# Mutating a nanobody against an Acetobacteraceae protein

The target is a protein of unassigned function from Acetobacteraceae, or possibly one domain of it.

Target sequence: MTTFKAFVPFGPDAQVQTIDQMTVENDPKRVSVYGRLDITHDQAGLDKARALSALLDAIVARLEAATALPEHTSSSPNTHPMNNPFA

Starting nanobody, numbered sequentially along the chain: QVQLVETGGGLVQPGGSLRLSCTASGFNAVEYFMNWVRQAPGKGLEWLSRIIGKSANTKYADSVKGRFTISRDNAKNTLYLQMNSLQPDDTAVYFCARATFNLQLMGLEFDSWGQGTQVTVSS

All structures and outcomes here are computed predictions, not measurements, and real binding may differ.

## Candidate 1

Mutating the nanobody's Glu31 to Tyr in CDR1 and Met106 to Tyr in CDR3 is expected to hurt. Tyr31 still lies against target Arg62 and Ala65 but, being uncharged, loses the salt bridge to Arg62. Tyr106 keeps target Ile19 and Lys48 while trading Ala51 for Asp47, and the binder's Leu103 leaves target Val24. Either mutation could be responsible. The starting design remains the running best.

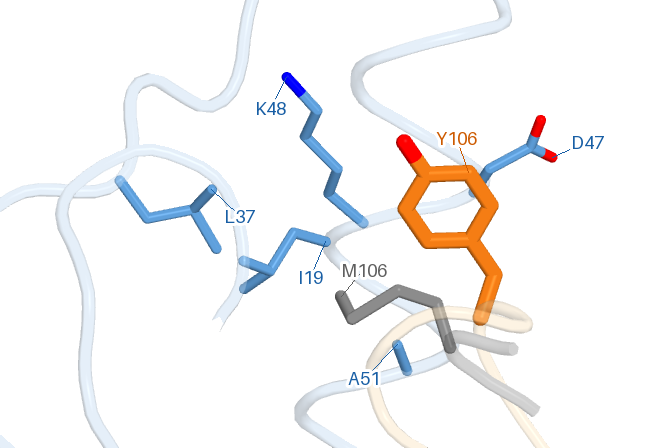
Met106 to Tyr, with the old side chain gray, the new one orange, and target residues including Ile19, Asp47 and Lys48 blue. Each close-up shows one of several predicted models, with close polar atoms joined by dashes; a bond that most other predictions lack is treated as absent in the text.

## Candidate 2

With Glu31 to Leu, Gln104 to Glu and Met106 to Phe, the nanobody ranks higher. Phe106 keeps target Ile19 and Ala51, leaves Lys48, and reaches Met22, Leu37 and Leu52, a hydrophobic cluster well suited to a nonpolar ring. Leu31 touches target Arg62 without a salt bridge, and Glu104 only grazes target Gln17, whereas glutamine rested on target Phe4. The ring's packing is the likeliest benefit, though it is not tested alone. All three mutations carry forward.

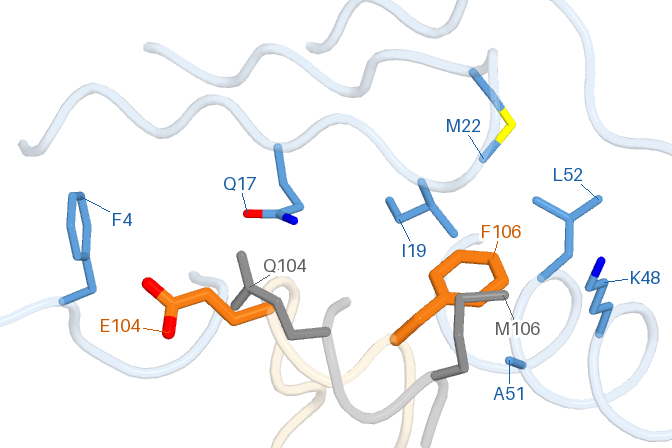
Met106 to Phe and Gln104 to Glu, with target Phe4, Gln17, Ile19, Met22 and Leu52.

## Candidate 3

Leu31 to Tyr, paired with Lys54 to Arg in CDR2, ranks far lower than the running best. The nanobody can no longer be placed reliably, so there are no new contacts to read. Before, Leu31 touched target Arg62, and Lys54 hydrogen-bonded with target Glu64. Arginine preserves the charge, but its broader tip may fit differently; the bulkier tyrosine could also be at fault. Neither is kept.

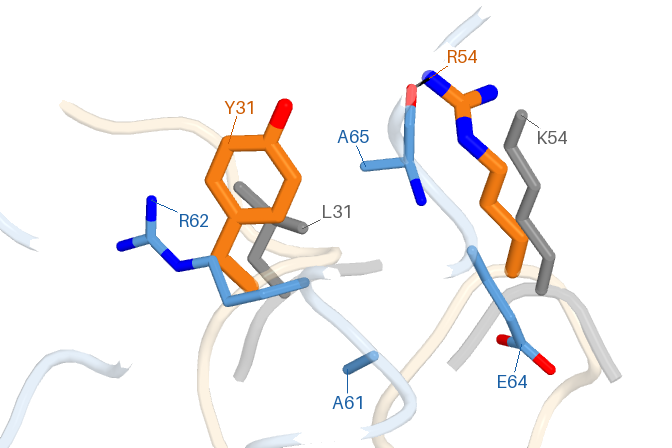
Lys54 to Arg and Leu31 to Tyr beside target Ala61, Arg62, Glu64 and Ala65.

## Candidate 4

Ala29 to Met in CDR1 and Lys54 to Tyr are together predicted to be helpful. Tyr54 retains the backbone hydrogen bond to target Glu64 and extends its packing to Ala65, as a flat ring can along a helix. Position 29 has no stable target contact before or after. The binding pose also moves, so an indirect effect of Met29 cannot be excluded. This candidate becomes the running best.

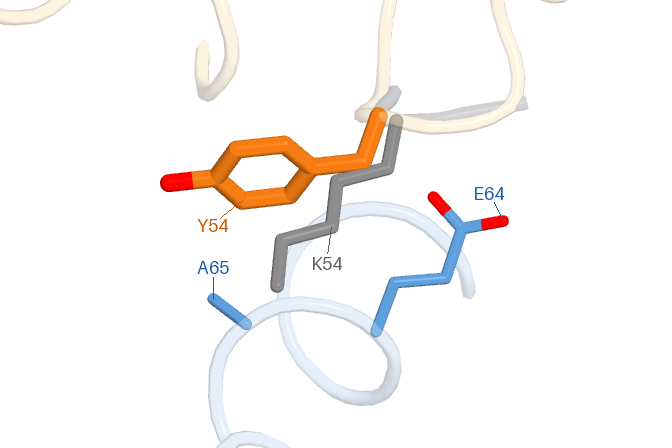
Lys54 to Tyr next to target Glu64 and Ala65.

## Candidate 5

Combining Ser55 to Gly, Glu104 to Ser and Phe106 to Thr underperforms badly in silico, leaving no dependable pose. Glycine lacks the hydroxyl that bonded to target Glu64, and serine has less reach than the glutamate that lay against target Phe4 and Gln17. Threonine is probably too small to fill the target's hydrophobic cluster around Met22 and Leu37. Any of these losses could matter, and all three mutations are dropped.

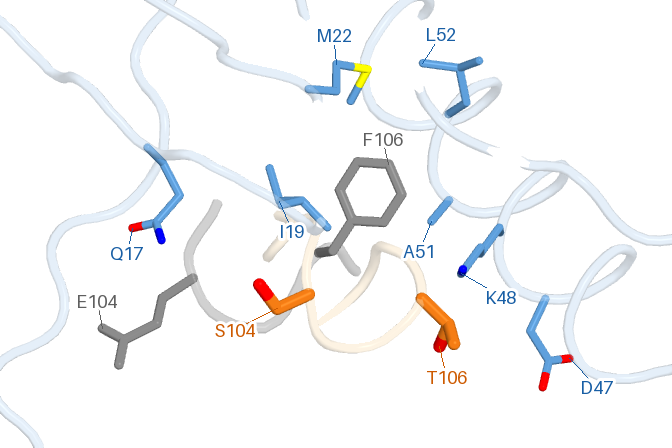
Phe106 to Thr and Glu104 to Ser, overlaid on the earlier pose near target Gln17, Ile19, Met22 and Leu52.

## Candidate 6

Leu31 to Gln with Ser55 to Tyr ranks lower. Gln31 only brushes target Arg62 and Ala65, whereas leucine sat against Arg62. Tyr55 keeps the backbone hydrogen bond to target Glu64 but loses the one from serine's side chain, presumably because its hydroxyl sits too far out. As the pose shifts, the binder's Tyr54 also leaves target Ala65. The running best stands.

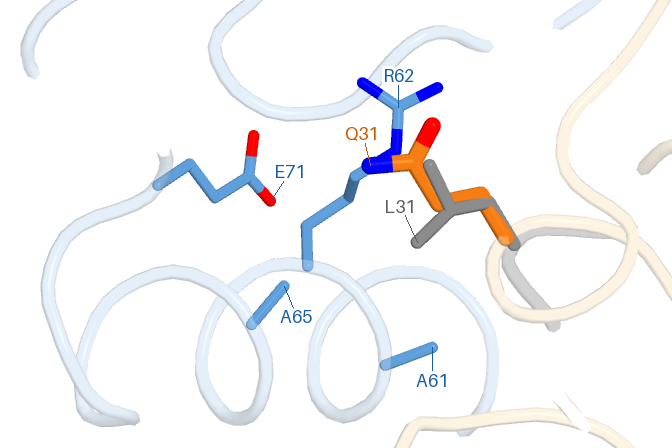
Leu31 to Gln with target Ala61, Arg62, Ala65 and Glu71.

## Candidate 7

Phe33 to Met in CDR1 and Gly53 to Arg in CDR2 are predicted to be very harmful as a pair. No trustworthy complex emerges. Phe33 had covered Ala54, Asp57 and Ala58 on the target helix, a surface that flexible methionine may cover less well. Gly53 had just skimmed target Ala61 and Glu64, where arginine might lack room. Both mutations are discarded.

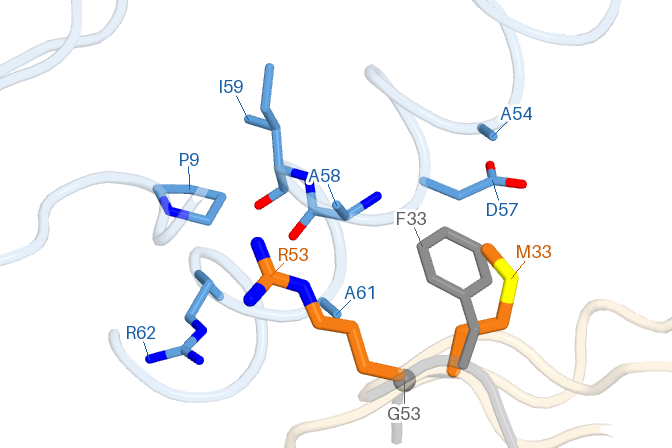
Phe33 to Met and Gly53 to Arg, superimposed on the earlier pose beside target Ala54, Asp57, Ala58 and Ala61.

## Candidate 8

This candidate carries Leu31 to Tyr, Ile52 to Asp and Tyr54 to Arg, and it ranks far lower. Its placement is unresolved. Ile52, in CDR2, had rested on target Asp57 and Ala61, so aspartate would replace hydrophobic packing with likely charge repulsion. The ring against target Glu64 and Ala65 is also gone. Tyr31 and Arg54 already fared poorly together in candidate 3, so Asp52 need not be the cause. Nothing carries forward.

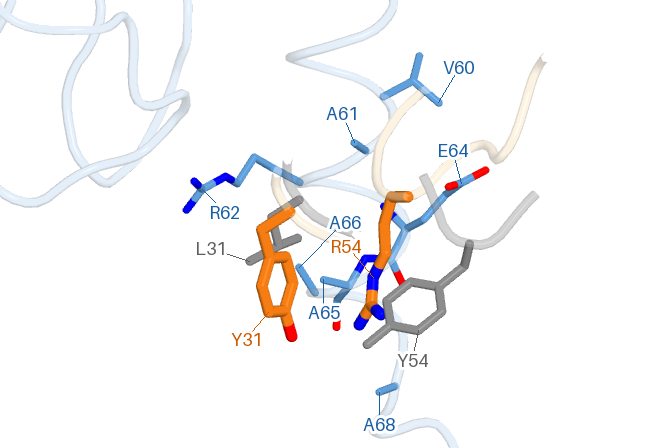
Tyr54 to Arg and Leu31 to Tyr, set on the earlier pose with target Ala61, Arg62, Glu64 and Ala65.

## Candidate 9

Changing Leu31 to Thr and Thr100 to Asp is expected to hurt greatly. The prediction settles on no clear pose. Threonine offers target Arg62 less nonpolar surface than leucine does. In CDR3, Thr100 had touched target Ala6, whose methyl group cannot compensate a charge drawn out of water. Both explanations are tentative, and the running best is unchanged.

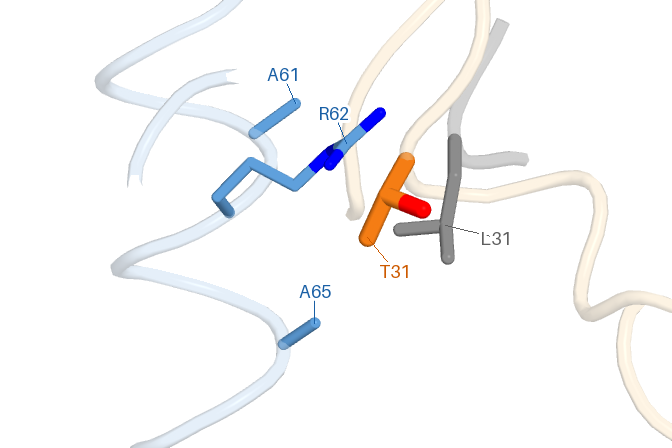
Leu31 to Thr near target Ala61, Arg62 and Ala65.

## Candidate 10

Leu31 to Tyr, Phe33 to Tyr and Asn102 to Phe are predicted to be harmless, ranking about level with the running best. In a shifted pose, Tyr31 adds target Ala65, while Tyr33 gains a hydrogen bond to target Asp57 and loses Ala58. Phe102 spreads over target Phe4, Lys5 and Ala6, where asparagine hardly reached Phe4.

The contacts do not explain why this extra packing brings no gain, and the mutations are not kept. Still, Tyr31 is tolerated here, which turns suspicion toward Arg54 in candidates 3 and 8.

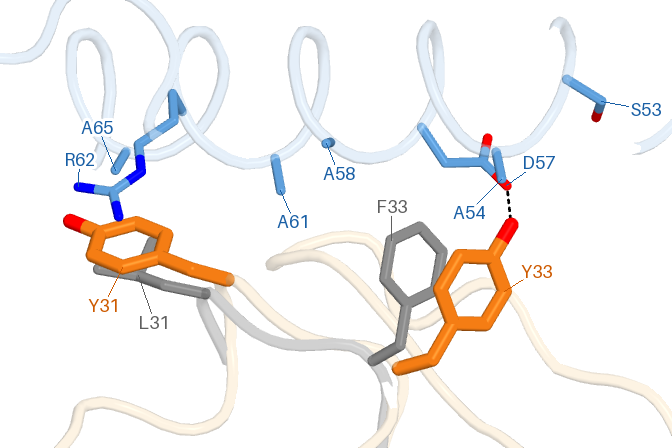
Phe33 to Tyr and Leu31 to Tyr along target Ala54, Asp57, Ala58, Arg62 and Ala65.

## Candidate 11

With Leu31 to Ile, Arg50 to Ser and Phe101 to Arg, the nanobody underperforms severely in silico and has no reliable placement. Phe101 had nestled among target Phe7, Ala51, Ala54 and Leu55, with a backbone-to-backbone hydrogen bond to Phe7. Putting a charge in that nonpolar site is the most plausible problem. However, the mutations also alter the contact with target Arg62 and remove Arg50's light touch on target Ala54 and Asp57. None is retained.

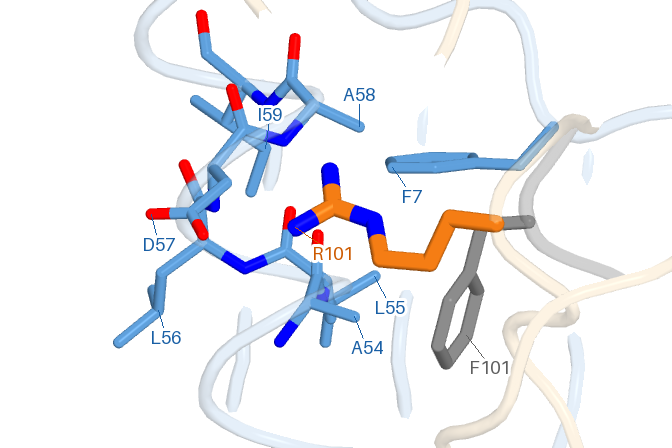
Phe101 to Arg, overlaid on the earlier pose among target Phe7, Ala54, Leu55 and Ala58.

## Candidate 12

Phe33 to Met, Thr100 to Tyr and Leu103 to Asp together rank far lower, with no convincing pose. Leu103 had lain against target Phe7, Gln15, Gln17 and Val24, a partly hydrophobic surface that probably disfavors a carboxylate. Tyrosine may crowd target Ala6, and Met33 again takes a ring away from the target helix. These effects cannot be separated, and the running best stays.

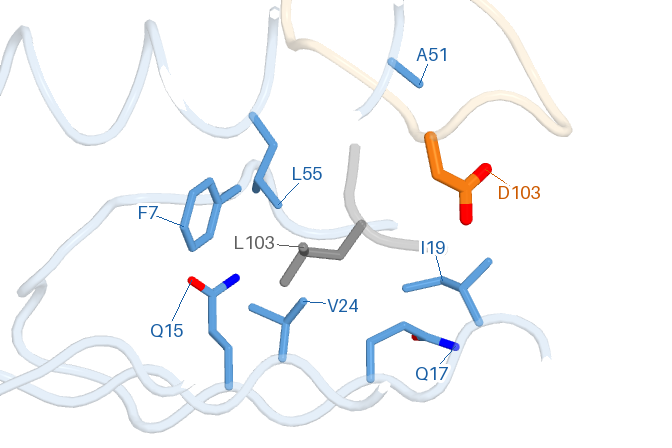
Leu103 to Asp, placed on the earlier pose with target Phe7, Gln15, Gln17 and Val24.

## Candidate 13

The set of Phe33 to Tyr, Ser55 to Arg and Phe106 to Trp is predicted to be harmful. Tyr33 again bonds to target Asp57. Arg55 forms a salt bridge with target Glu64 but gives up serine's hydrogen bonds. Trp106 gains target Val24 and Leu55 while losing Leu37, and the pose moves, taking the binder's Thr100 off target Ala6. The larger side chains may make their attractive contacts at the expense of the overall fit. They are not adopted.

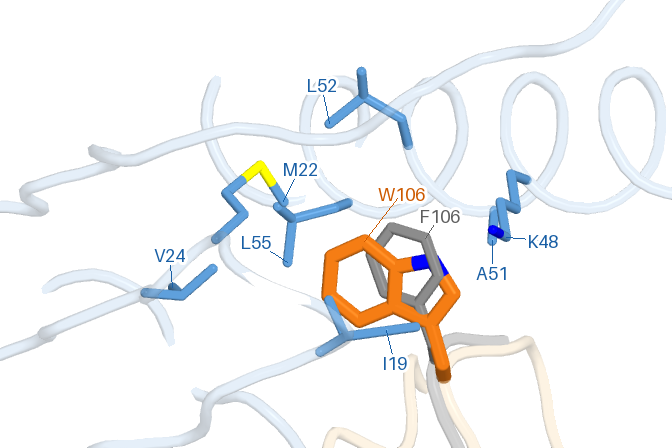
Phe106 to Trp among target Ile19, Met22, Val24, Leu52 and Leu55.

## Candidate 14

Lys59 to Tyr in CDR2, along with Leu103 to Thr and Phe106 to Tyr, is expected to hurt substantially. In an altered pose, Tyr59 hydrogen-bonds to target Asp57, which lysine only grazed. Thr103, however, loses target Phe7, Gln15 and Val24 while picking up Ile19. Tyr106 loses target Met22, Leu37 and Leu52. Tyrosine missed those residues in candidate 1 too, suggesting that its hydroxyl is unwelcome in the cluster. The running best holds.

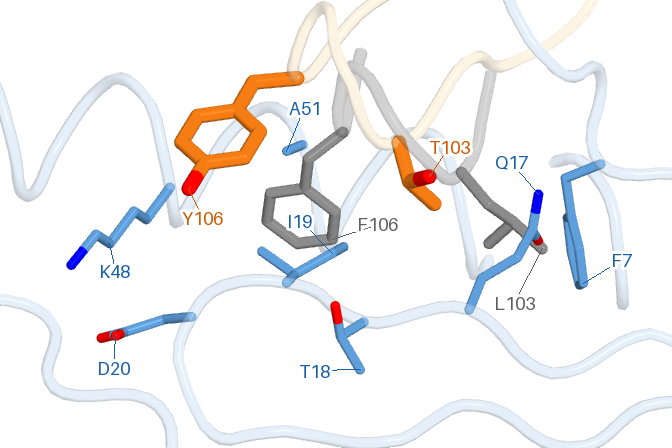
Phe106 to Tyr and Leu103 to Thr with target Phe7, Gln17, Ile19 and Ala51.

## Candidate 15

Mutating Phe101 to Met and Leu103 to Asn makes the design rank far lower. Met101 preserves the backbone bond to target Phe7 but loses Ala51. Asn103 gains a backbone bond to target Lys5 while leaving Gln17 and Val24. The pose shifts, bringing other CDR3 residues onto target Phe4 and drawing Phe106 off target Leu37. The new contacts apparently cannot replace the lost hydrophobic packing, and both mutations are dropped.

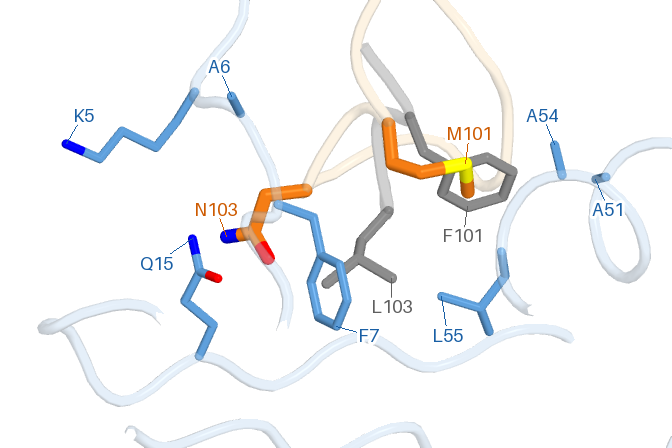
Phe101 to Met and Leu103 to Asn near target Lys5, Phe7, Gln15, Ala51 and Leu55.

## Candidate 16

Tyr54 to Lys, with Ala99 to Glu and Gly107 to Arg in CDR3, outperforms the running best in silico. The restored Lys54 keeps the backbone bond and packing with target Glu64 but lets go of Ala65. Position 99 still has no stable target contact, and Arg107 merely brushes target Ala51. These contacts do not explain the gain; since the pose shifts, a change in loop shape is one possibility. All three mutations are kept.

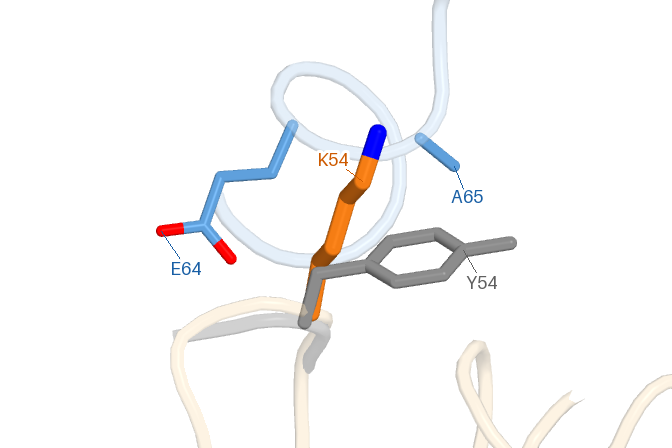
Tyr54 to Lys beside target Glu64 and Ala65.

## What the predictions favor

Candidate 16 is the overall best and ranks far higher than the start. It carries Ala29 to Met, Glu31 to Leu, Ala99 to Glu, Gln104 to Glu, Met106 to Phe and Gly107 to Arg, and its interface is predicted with confidence.

Final sequence: QVQLVETGGGLVQPGGSLRLSCTASGFNMVLYFMNWVRQAPGKGLEWLSRIIGKSANTKYADSVKGRFTISRDNAKNTLYLQMNSLQPDDTAVYFCARETFNLELFRLEFDSWGQGTQVTVSS

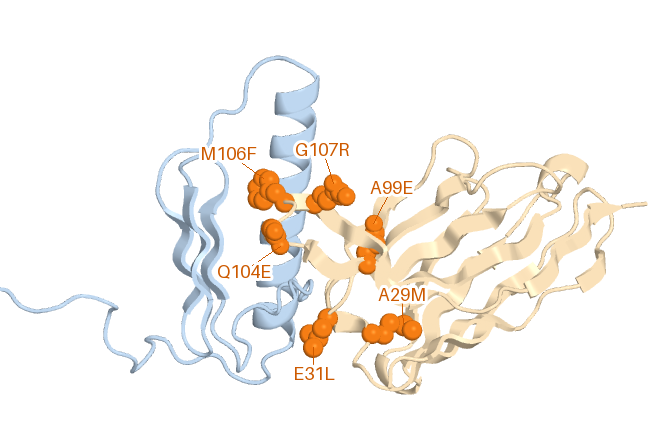
The whole final complex, with the target pale blue, the binder pale orange, and side chains that differ from the start as orange spheres.

Because every candidate combines mutations, preferences at single positions are inferences. Above all, the predictions favor hydrophobic side chains in CDR3: Phe101 between target Phe7 and the helix, Leu103 against target Phe7 and Val24, and Phe106 in the target cluster of Ile19, Met22, Leu37, Ala51 and Leu52.

Along the helix, they favor a ring at binder position 33 and nonpolar Ile52, both near target Asp57, with small Gly53 alongside. Target Glu64 is best served by lysine or tyrosine at binder position 54 and a short hydrogen-bonding serine at 55. Binder position 31 can do without a salt bridge to target Arg62.

The predictions disfavor combinations that put charged or polar residues at binder positions 101, 103 or 106, aspartate at 52 or 100, arginine at 53 or 54, or bulky residues at 55. They give little reason to trade well-fitted hydrophobic packing for an extra hydrogen bond or salt bridge.